The starting design is a nanobody that rests all three CDR loops and part of its framework against a DUF5629 domain-containing protein from Gammaproteobacteria. Every structure and outcome here is a computational prediction, untested by experiment.

Target: MSSETPLLIDELETADMLIIDDLHAWQFALNEALLDDADAAAEANQPFASEDILLTIDLVDGRTRRQWQFSYNQIMEAQRQPDGESWLLEGPHRLRCLSAIGGEDEDE

Starting design: QVQLVESGGGLVQPGGSLRLSCAASGFSISDYYMTWVRQAPGKGPEWIATILPNGGVAYDDSTKGRFTISRDNAKNTLYLQMTSLKPEDTALYYCAKHYPKVREPSDDLDDYRGPGTQVTVSS

Computed backbone of the complex, before any changes:
Amino acid sequence: MSSETPLLIDELETADMLIIDDLHAWQFALNEALLDDADAAAEANQPFASEDILLTIDLVDGRTRRQWQFSYNQIMEAQRQPDGESWLLEGPHRLRCLSAIGGEDEDE
Amino acid sequence: QVQLVESGGGLVQPGGSLRLSCAASGFSISDYYMTWVRQAPGKGPEWIATILPNGGVAYDDSTKGRFTISRDNAKNTLYLQMTSLKPEDTALYYCAKHYPKVREPSDDLDDYRGPGTQVTVSS
């Protein structure tokens, strides 16, 4: 019985924040139409590839705005690093997905 | 009109504690990612902690275990409890309101930050 290795695209869909090149970014967007196309191909047992931008990361630190963009193919080609938490993408860029931990602050 | 006003900074000795407040108006803090950031002279902004609408929290490793983010939704106020303060914690501390991760890239909701409150850790 094989264990599955997580894919970066799956981590991105559940991440609350990203760390890119040691910079914390909480604003990022996934191209939902592209994700839908990839999901449809998976349901049909068909391969899927695209050079369209899947992930856009925005960082605003006071007066400075920075942006990174990665295609679907770049995300799928990302290499999980030995630390088991970060990914190496072309550029090169190091990307880490971070999820918030803790209790529900919602009403009862 | 969105406004964020920090308070609670000051001069404190090493090993001391402070609690920072961030009073928000013009929006409900429970609807947004709310963040504490600091900036020391000659350095770039340094993320400290974030609290999500559902109350989940995330911390930068450098202050984890010493700093605690919290909020009081009824008072629309964000807090940062700081303990075991060190000289390297000397910085301008400010809070920020951030748009959620899932949105169109062209959305025009700029991040808002307050003017900050100075924390100086010195003997």
């Amino acid at each position: 019985m094989s264990s599955e290795t997580p894919l970066l695209i799956d981590e991105l869909e559940t991440a609350d924040m990203l760390i890119i090149d040691d910079l914390h970014a909480w604003q990022f967007a996934l191209n939902e139409a592209l994700l839908d196309d990839a999901d449809a191909a998976a349901e049909a047992n068909q391969p899927f590839a695209s050079e369209d931008i899947l992930l856009t990361i925005d960082l605003v630190d006071g007066r400075t705005r920075r942006q990174w963009q990665f295609s679907y193919n770049q995300i799928m080609e990302a290499q999980r690093q030995p630390d088991g938490e970060s990914w190496l993408l072309e550029g090169p860029h190091r990307l880490r997905c971070l999820s918030a931990i803790g209790g529900e602050d919602e009403d009862e | 009109q969105v406004q964020l006003v920090e308070s609670g900074g000051g001069l404190v000795q090493p090993g001391g504690s402070l609690r920072l407040s961030c009073a928000a108006s013009g929006f409900s803090i429970s609807d947004y990612y709310m963040t504490w950031v600091r900036q020391a002279p000659g350095k770039g902004p340094e993320w400290i902690a974030t609290i999500l609408p559902n109350g989940g929290v995330a911390y930068d490793d450098s202050t984890k275990g010493r700093f605690t983010i919290s909020r009081d939704n009824a008072k629309n106020t964000l807090y940062l409890q700081m303990t075991s303060l060190k000289p390297e914690d000397t910085a301008l501390y400010y809070c920020a309101k951030h748009y959620p991760k899932v949105r169109e890239p062209s959305d025009d909701l700029d991040d808002y930050r307050g003017p900050g409150t100075q924390v100086t850790v010195s003997s």

Numbering is sequential along each chain. The binder's Y33 and T35 in CDR1 and H98 in CDR3 gather around target W26, while framework W47 lies against target M17, H24 and L98. In CDR2, L52 meets target D16 and A100, and V57 pairs its backbone with that of target I101. In CDR3, K101 rests on target A15 and F28.

The first design is Y33V+N54L+G55R+Y99R. Y33 lies against target W26, Y99 grazes target W26 and Q27, and N54 and G55 brush the target's tail near G103. The set is a predicted loss for binding, and the binder cannot be placed reliably. Taking an aromatic ring away from target W26 may contribute.

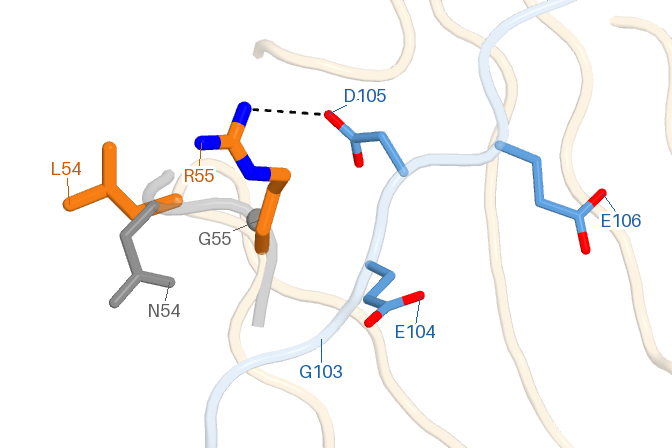
G55R and N54L near target G103 to E106, with old side chains gray, new ones orange and target residues blue. The close-ups each come from a single predicted structure, whose polar contacts are dashed; the description keeps to bonds found in a majority of the models.

V57A+K101I+P105A+L109M alters the partners of target I101, A15 and F28, plus two CDR3 residues with little or no contact. Given these mutations, the model expects diminished binding. No dependable pose emerges, so the cause is uncertain.

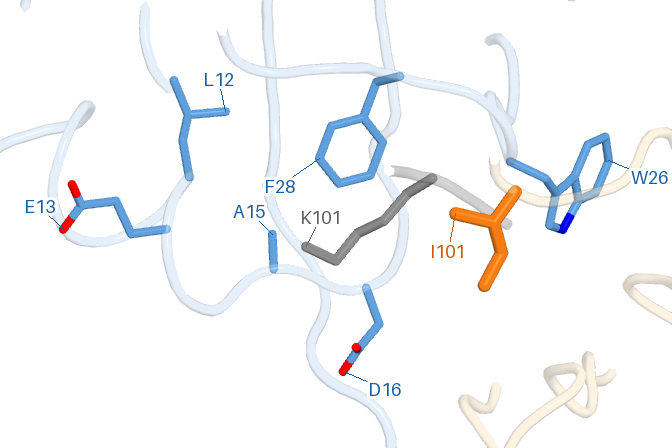
K101I beside target A15, D16, W26 and F28.

N54R+V57M+H98V+V102H replaces H98 on target W26, V57 along target I101, and light contacts with the target's tail and F28. Binding drops, per the model, and the complex is poorly defined. Valine may cover the tryptophan less well than a flat histidine ring does.

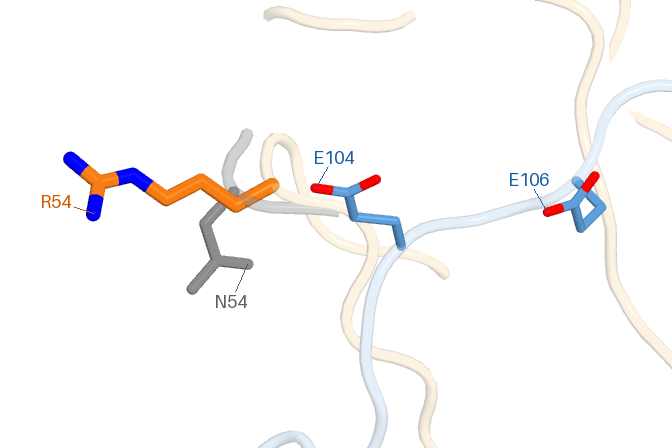
N54R near target E104 and E106.

N54H+G56W+V57K+Y99S changes three CDR2 residues along the target's tail, and Y99 at the edge of target W26. Relative to the running best, this makes a poorer predicted binder, with no settled position. The loop may struggle to fit tryptophan in place of glycine.

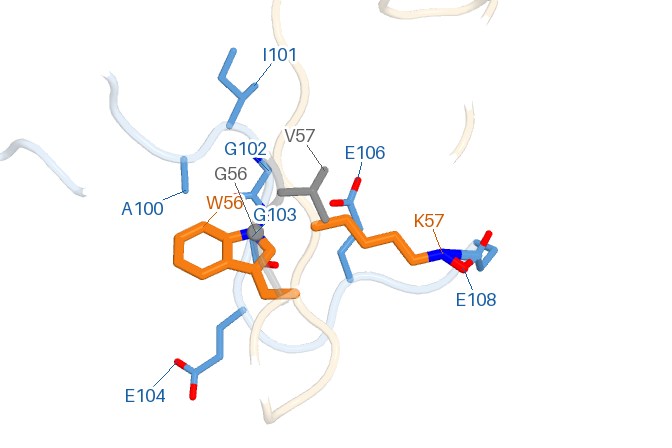
G56W and V57K beside target A100 to E104.

G56T+V57L+K101M+V102W changes a pair of residues beside target I101 and a pair beside target F28. Following these mutations, the binder is expected to bind less tightly. Its placement is too uncertain to explain why, and the starting design remains the running best.

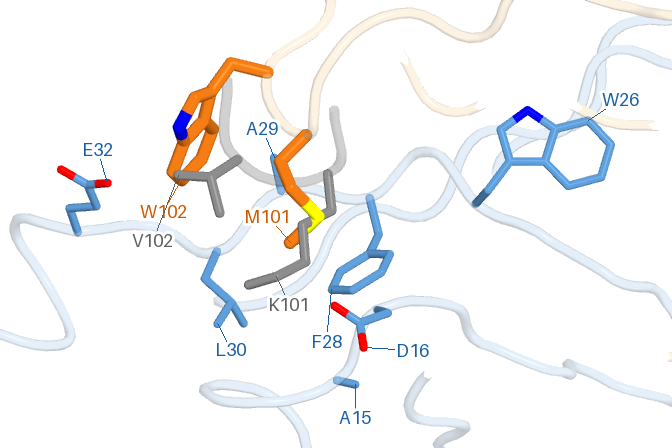
K101M and V102W laid onto the earlier pose, near target A15, W26, F28 and E32.

In V57T+Y99E+P100G+K101Y, the old V57 pairs with target I101, Y99 grazes target W26 and Q27, P100 has no lasting contact, and K101 rests on target A15 and F28. Predicted recognition of the target is far better, and this becomes the running best. The binder shifts, and G100 forms a backbone hydrogen bond with target F28. Y101 lies across target F28, A29 and L30 and hydrogen-bonds to target E32, while T57 and E99 keep their predecessors' contacts.

Elsewhere, H98 gains a hydrogen bond to the backbone of target W26, V102 settles against target Q27, and R103 forms a salt bridge with target E32. Proline lacks an amide hydrogen and restricts the backbone, so its removal plausibly lets CDR3 pair with the target strand, although no mutation here is tested alone.

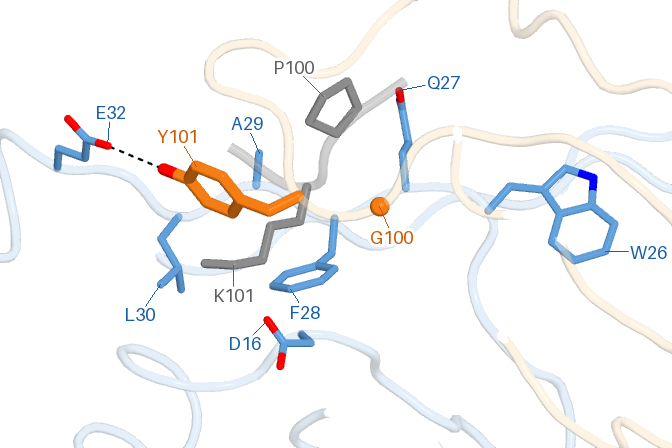
K101Y and P100G beside target W26 to L30 and E32.

From this running best, T35I+T57M+Y101F+D111R changes T35 near target H24, T57 along target I101, Y101 at target E32 and D111 against target V60. This is a large predicted loss for binding, with no reliable pose. Phenylalanine lacks the hydroxyl that bonds to target E32, which may be part of the cost.

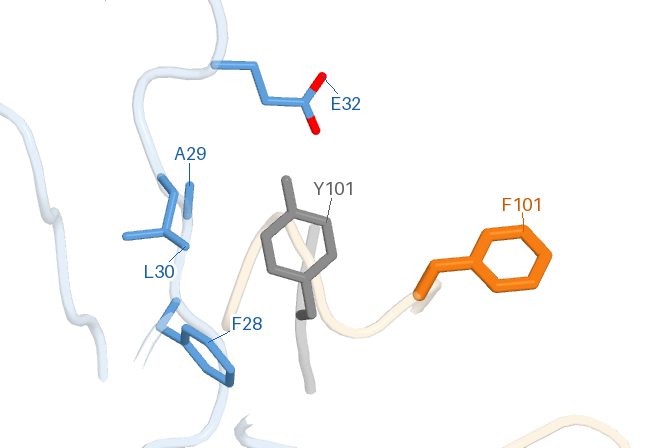
Y101F laid onto the earlier pose, beside target F28, A29, L30 and E32.

L52D+N54D+Y101F+L109I combines the same mutation with changes to L52 on target D16 and A100, N54 backbone-bonded to target E104, and L109 on target Q27 and D58 to V60. The model expects greatly diminished binding and finds no clear placement. The new aspartates would sit near target D16 and E104, so charge repulsion is a likely contributor.

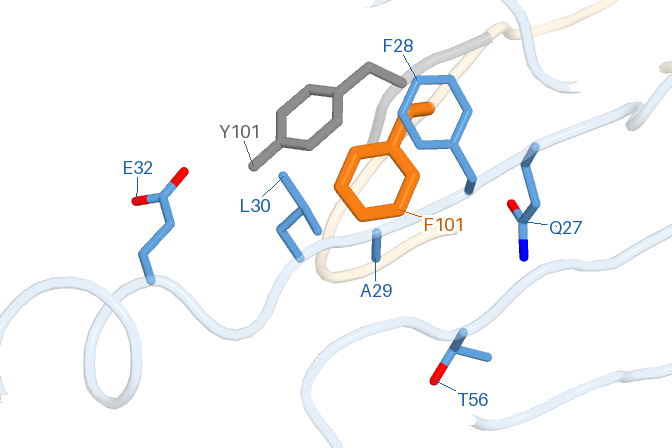
Y101F laid onto the earlier pose, among target Q27 to L30, E32 and T56.

G56S+G100D+S106A+L109F alters G56 near the target's tail, G100 paired with target F28, S106 with its backbone bond to target R65, and L109 on the patch around target V60. Modelled binding drops steeply, and the pose becomes uncertain. A side chain at position 100 may obstruct the strand pairing.

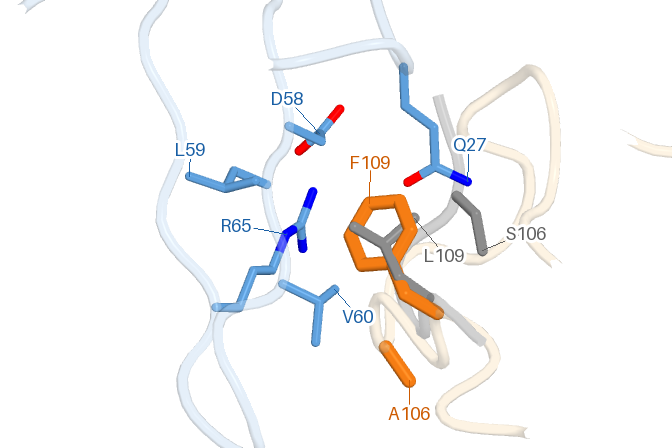
L109F and S106A near target Q27, D58, V60 and R65.

H98D+P105L+D107P+L109I replaces H98 on target W26, P105 on target A29 and T56, D107 near target R65, and again L109. Relative to the running best, it is computed to be a much poorer binder, without a trustworthy pose. Removing one proline and adding another could reshape CDR3.

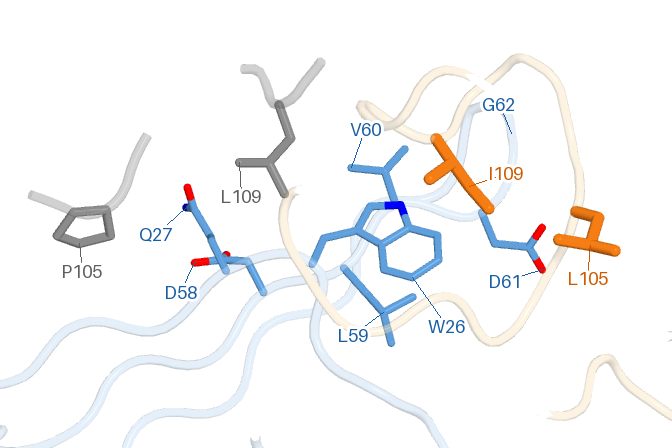
L109I and P105L laid onto the earlier pose, near target W26, Q27 and D58 to G62.

T50L+E99T+R103M+L109I changes T50 on target M17, the lightly engaged E99, the salt-bridging R103 and L109. The binder is expected to bind far less tightly. In a shifted pose, L50 and M103 have no stable partners, T99 grazes target Q27, and I109 retains only target V60. G100 loses its bond to target F28, and P105 leaves target A29 and T56. Neutral methionine cannot form the salt bridge to target E32, which may help loosen the loop.

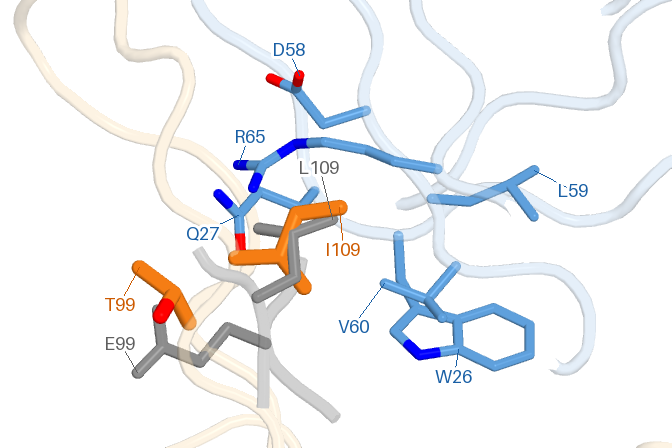
L109I and E99T beside target W26, Q27, V60 and R65.

In A58L+Y101G+S106Y, the old A58 only just reaches target M17 and A100, Y101 covers target F28 to L30, and S106 bonds to target R65. Predicted recognition is far poorer. The binder moves, with L58 fitting against target L98, S99 and A100 and Y106 against target Q27, which G101 merely skims. W47 trades target L98 for W26, and Y33 and H98 lose their hydrogen bonds to the backbone of target D16 and W26. Added packing at position 58 apparently cannot offset the changes in CDR3.

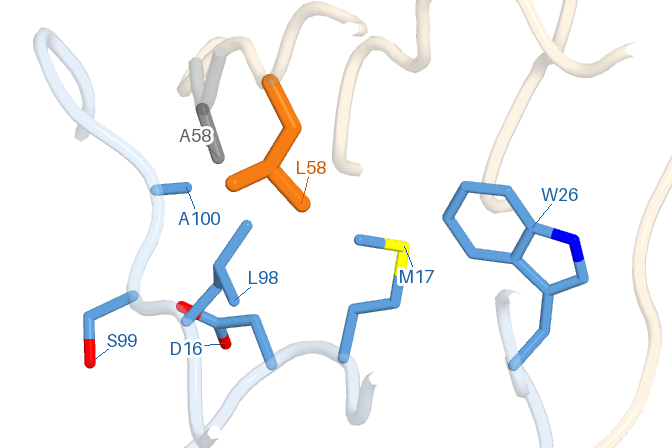
A58L beside target M17, L98, S99 and A100.

G55K+T57L+P105Q changes G55 near target G103, T57 along target I101, and P105 on target A29 and T56. The model sees a heavy loss for binding and yields no convincing complex. Proline's rigidity may be useful at position 105, but the CDR2 mutations could equally be responsible.

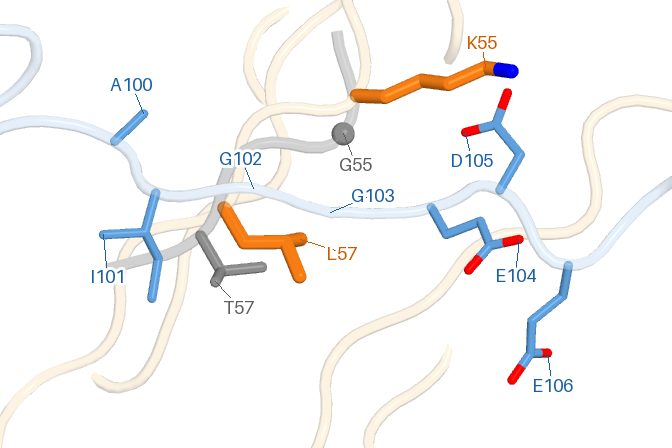
T57L and G55K along target A100 to E106.

G55T+G56N+E99M+Y101M replaces two glycines skirting the target's tail, E99 near target W26, and the tyrosine bonded to target E32. Given this set, expected binding is sharply diminished, and the placement is unresolved. Methionine offers neither the ring nor the hydroxyl, a possible reason.

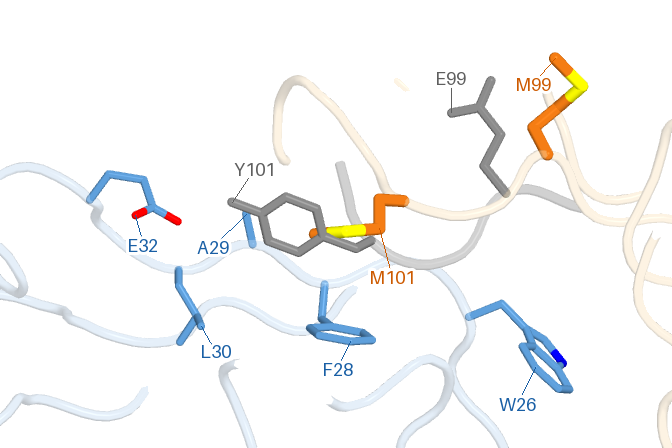
Y101M and E99M near target W26, F28, L30 and E32.

G100L+Y101L+L109Q alters two partners of target F28 and the leucine on target V60. Binding falls a long way, per the model, with no firm pose. Leucine may crowd the backbone pairing at position 100, and at 101 its side chain cannot hydrogen-bond.

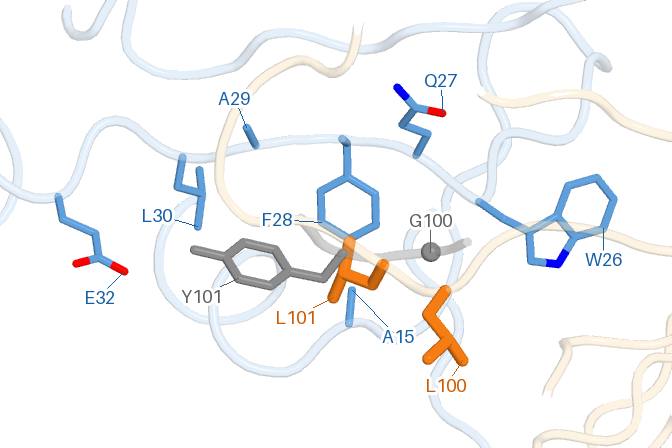
Y101L and G100L beside target A15, W26 to L30 and E32.

T35L+T50I+E99V+Y101I changes light contacts with target H24, W26 and Q27, along with T50 on target M17 and Y101 on the target strand. It makes a much poorer predicted binder than the running best. I50 keeps target M17 and L35 grazes target W26, but V99 and I101 hold nothing. The shifted binder brings E46 and W47 onto target H24 and A58 onto target A100, while Y33 and G100 lose their hydrogen bonds. These new contacts seem a poor substitute for an anchored CDR3.

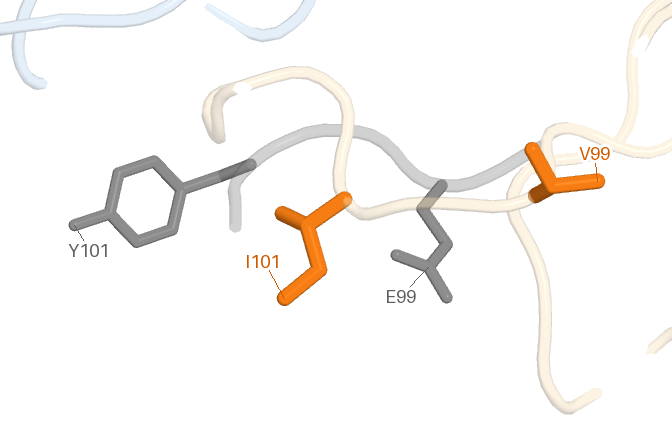
Y101I and E99V, with the old binder laid onto the new pose and no target residues drawn.

E99T+V102G+S106G changes E99 near target W26, V102 on target Q27 and backbone-paired with target F28, and S106 at target R65. The binder is predicted to bind much less tightly and has no well-defined pose. Glycine can make the same backbone bonds, so lost packing or added flexibility is a plausible cause.

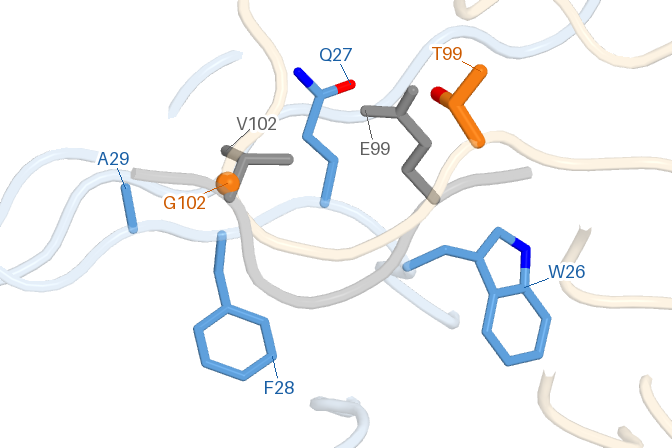
V102G and E99T along target W26 to A29.

In T57V+A58I+Y101K, the old T57 pairs with target I101, A58 scarcely reaches target M17 and A100, and Y101 covers target F28 to L30 and bonds to target E32. Predicted recognition is better, making this the running best. V57 keeps the backbone bond, and I58 nestles against target M17, L98, S99 and A100. K101 lies on target F28 and hydrogen-bonds to the backbone of target L12, E13 and A15. G100 also pairs with target W26, V102 reaches target A29, and L109 meets target R65.

Isoleucine probably fills a largely nonpolar patch that alanine leaves open, while lysine's positive tip suits the carbonyls exposed at the end of a target helix. Their separate contributions are unknown.

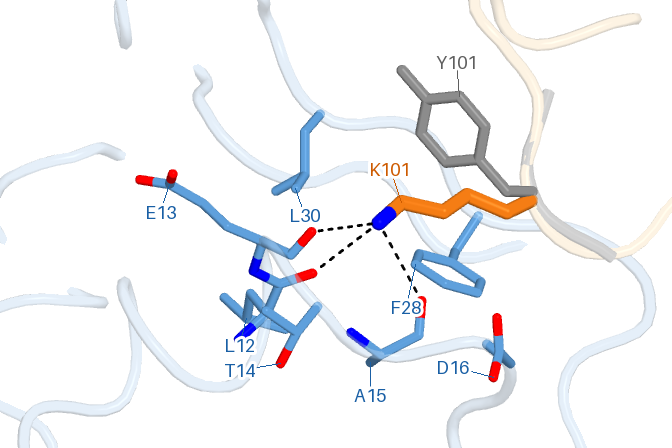
Y101K among target L12 to D16, F28 and L30.

Built on that design, Y33R+G100I+D110V+Y112M replaces Y33 at target D16, G100 paired with target W26 and F28, the unengaged D110, and Y112 at the fringe of target W26. The set is a large predicted loss for binding. R33 bonds to the backbone of target W26, but the other new residues find no lasting contact. K101 loses its bonds to target L12 and E13, although binder D61 gains a salt bridge with target R96. Bulk at position 100 again seems to disturb the strand pairing.

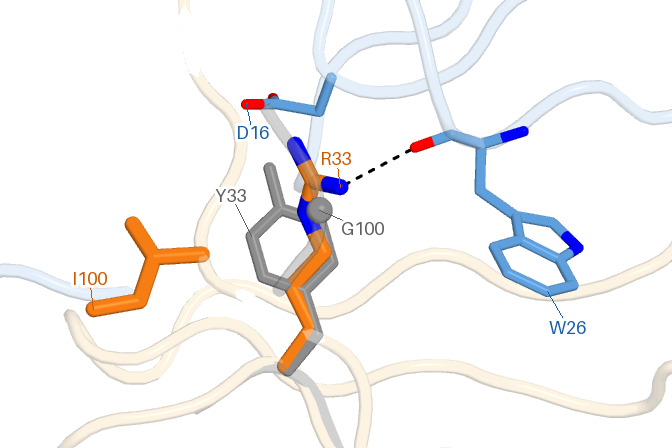
G100I and Y33R near target D16 and W26, with the old binder laid onto the new pose.

The best design overall comes from V57T+Y99E+P100G+K101Y followed by T57V+A58I+Y101K. Its net change is A58I+Y99E+P100G, and it is predicted to bind far better than the start, with a confidently modelled interface.

Final design: QVQLVESGGGLVQPGGSLRLSCAASGFSISDYYMTWVRQAPGKGPEWIATILPNGGVIYDDSTKGRFTISRDNAKNTLYLQMTSLKPEDTALYYCAKHEGKVREPSDDLDDYRGPGTQVTVSS

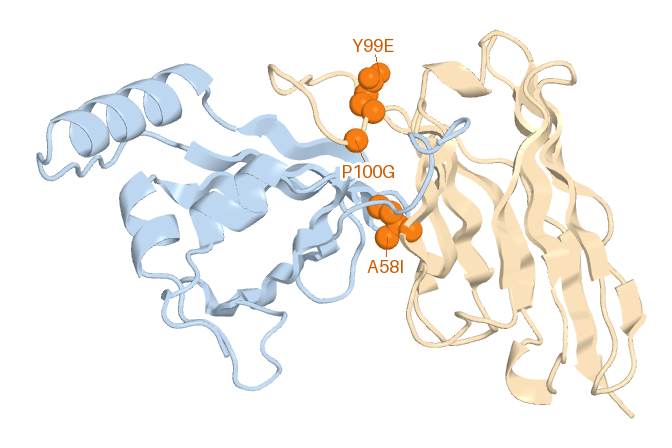
The final complex, with the target pale blue, the binder pale orange and side chains that differ from the start as orange spheres.

The predictions favor a binder whose CDR3 backbone, at positions 99, 100 and 102, pairs with target W26 and F28. Glycine is preferred at 100, while the role of the E99 side chain is unexplained. Position 101 does best with a side chain that covers target F28 and ends in a hydrogen-bond donor, as lysine and tyrosine do. Around it, H98 holds target W26, positive R103 meets target E32, and nonpolar V102, P105 and L109 cover the neighboring strands. A second patch uses Y33 at target D16, hydrophobic W47, L52 and I58 around target L98 and A100, and the backbone of position 57 along target I101.

Because the mutations always come in groups, the cautions are inferences. The predictions disfavor proline or other side chains at 100, purely nonpolar residues at 101, acids facing target D16 and E104, and replacing the CDR2 glycines at 55 and 56.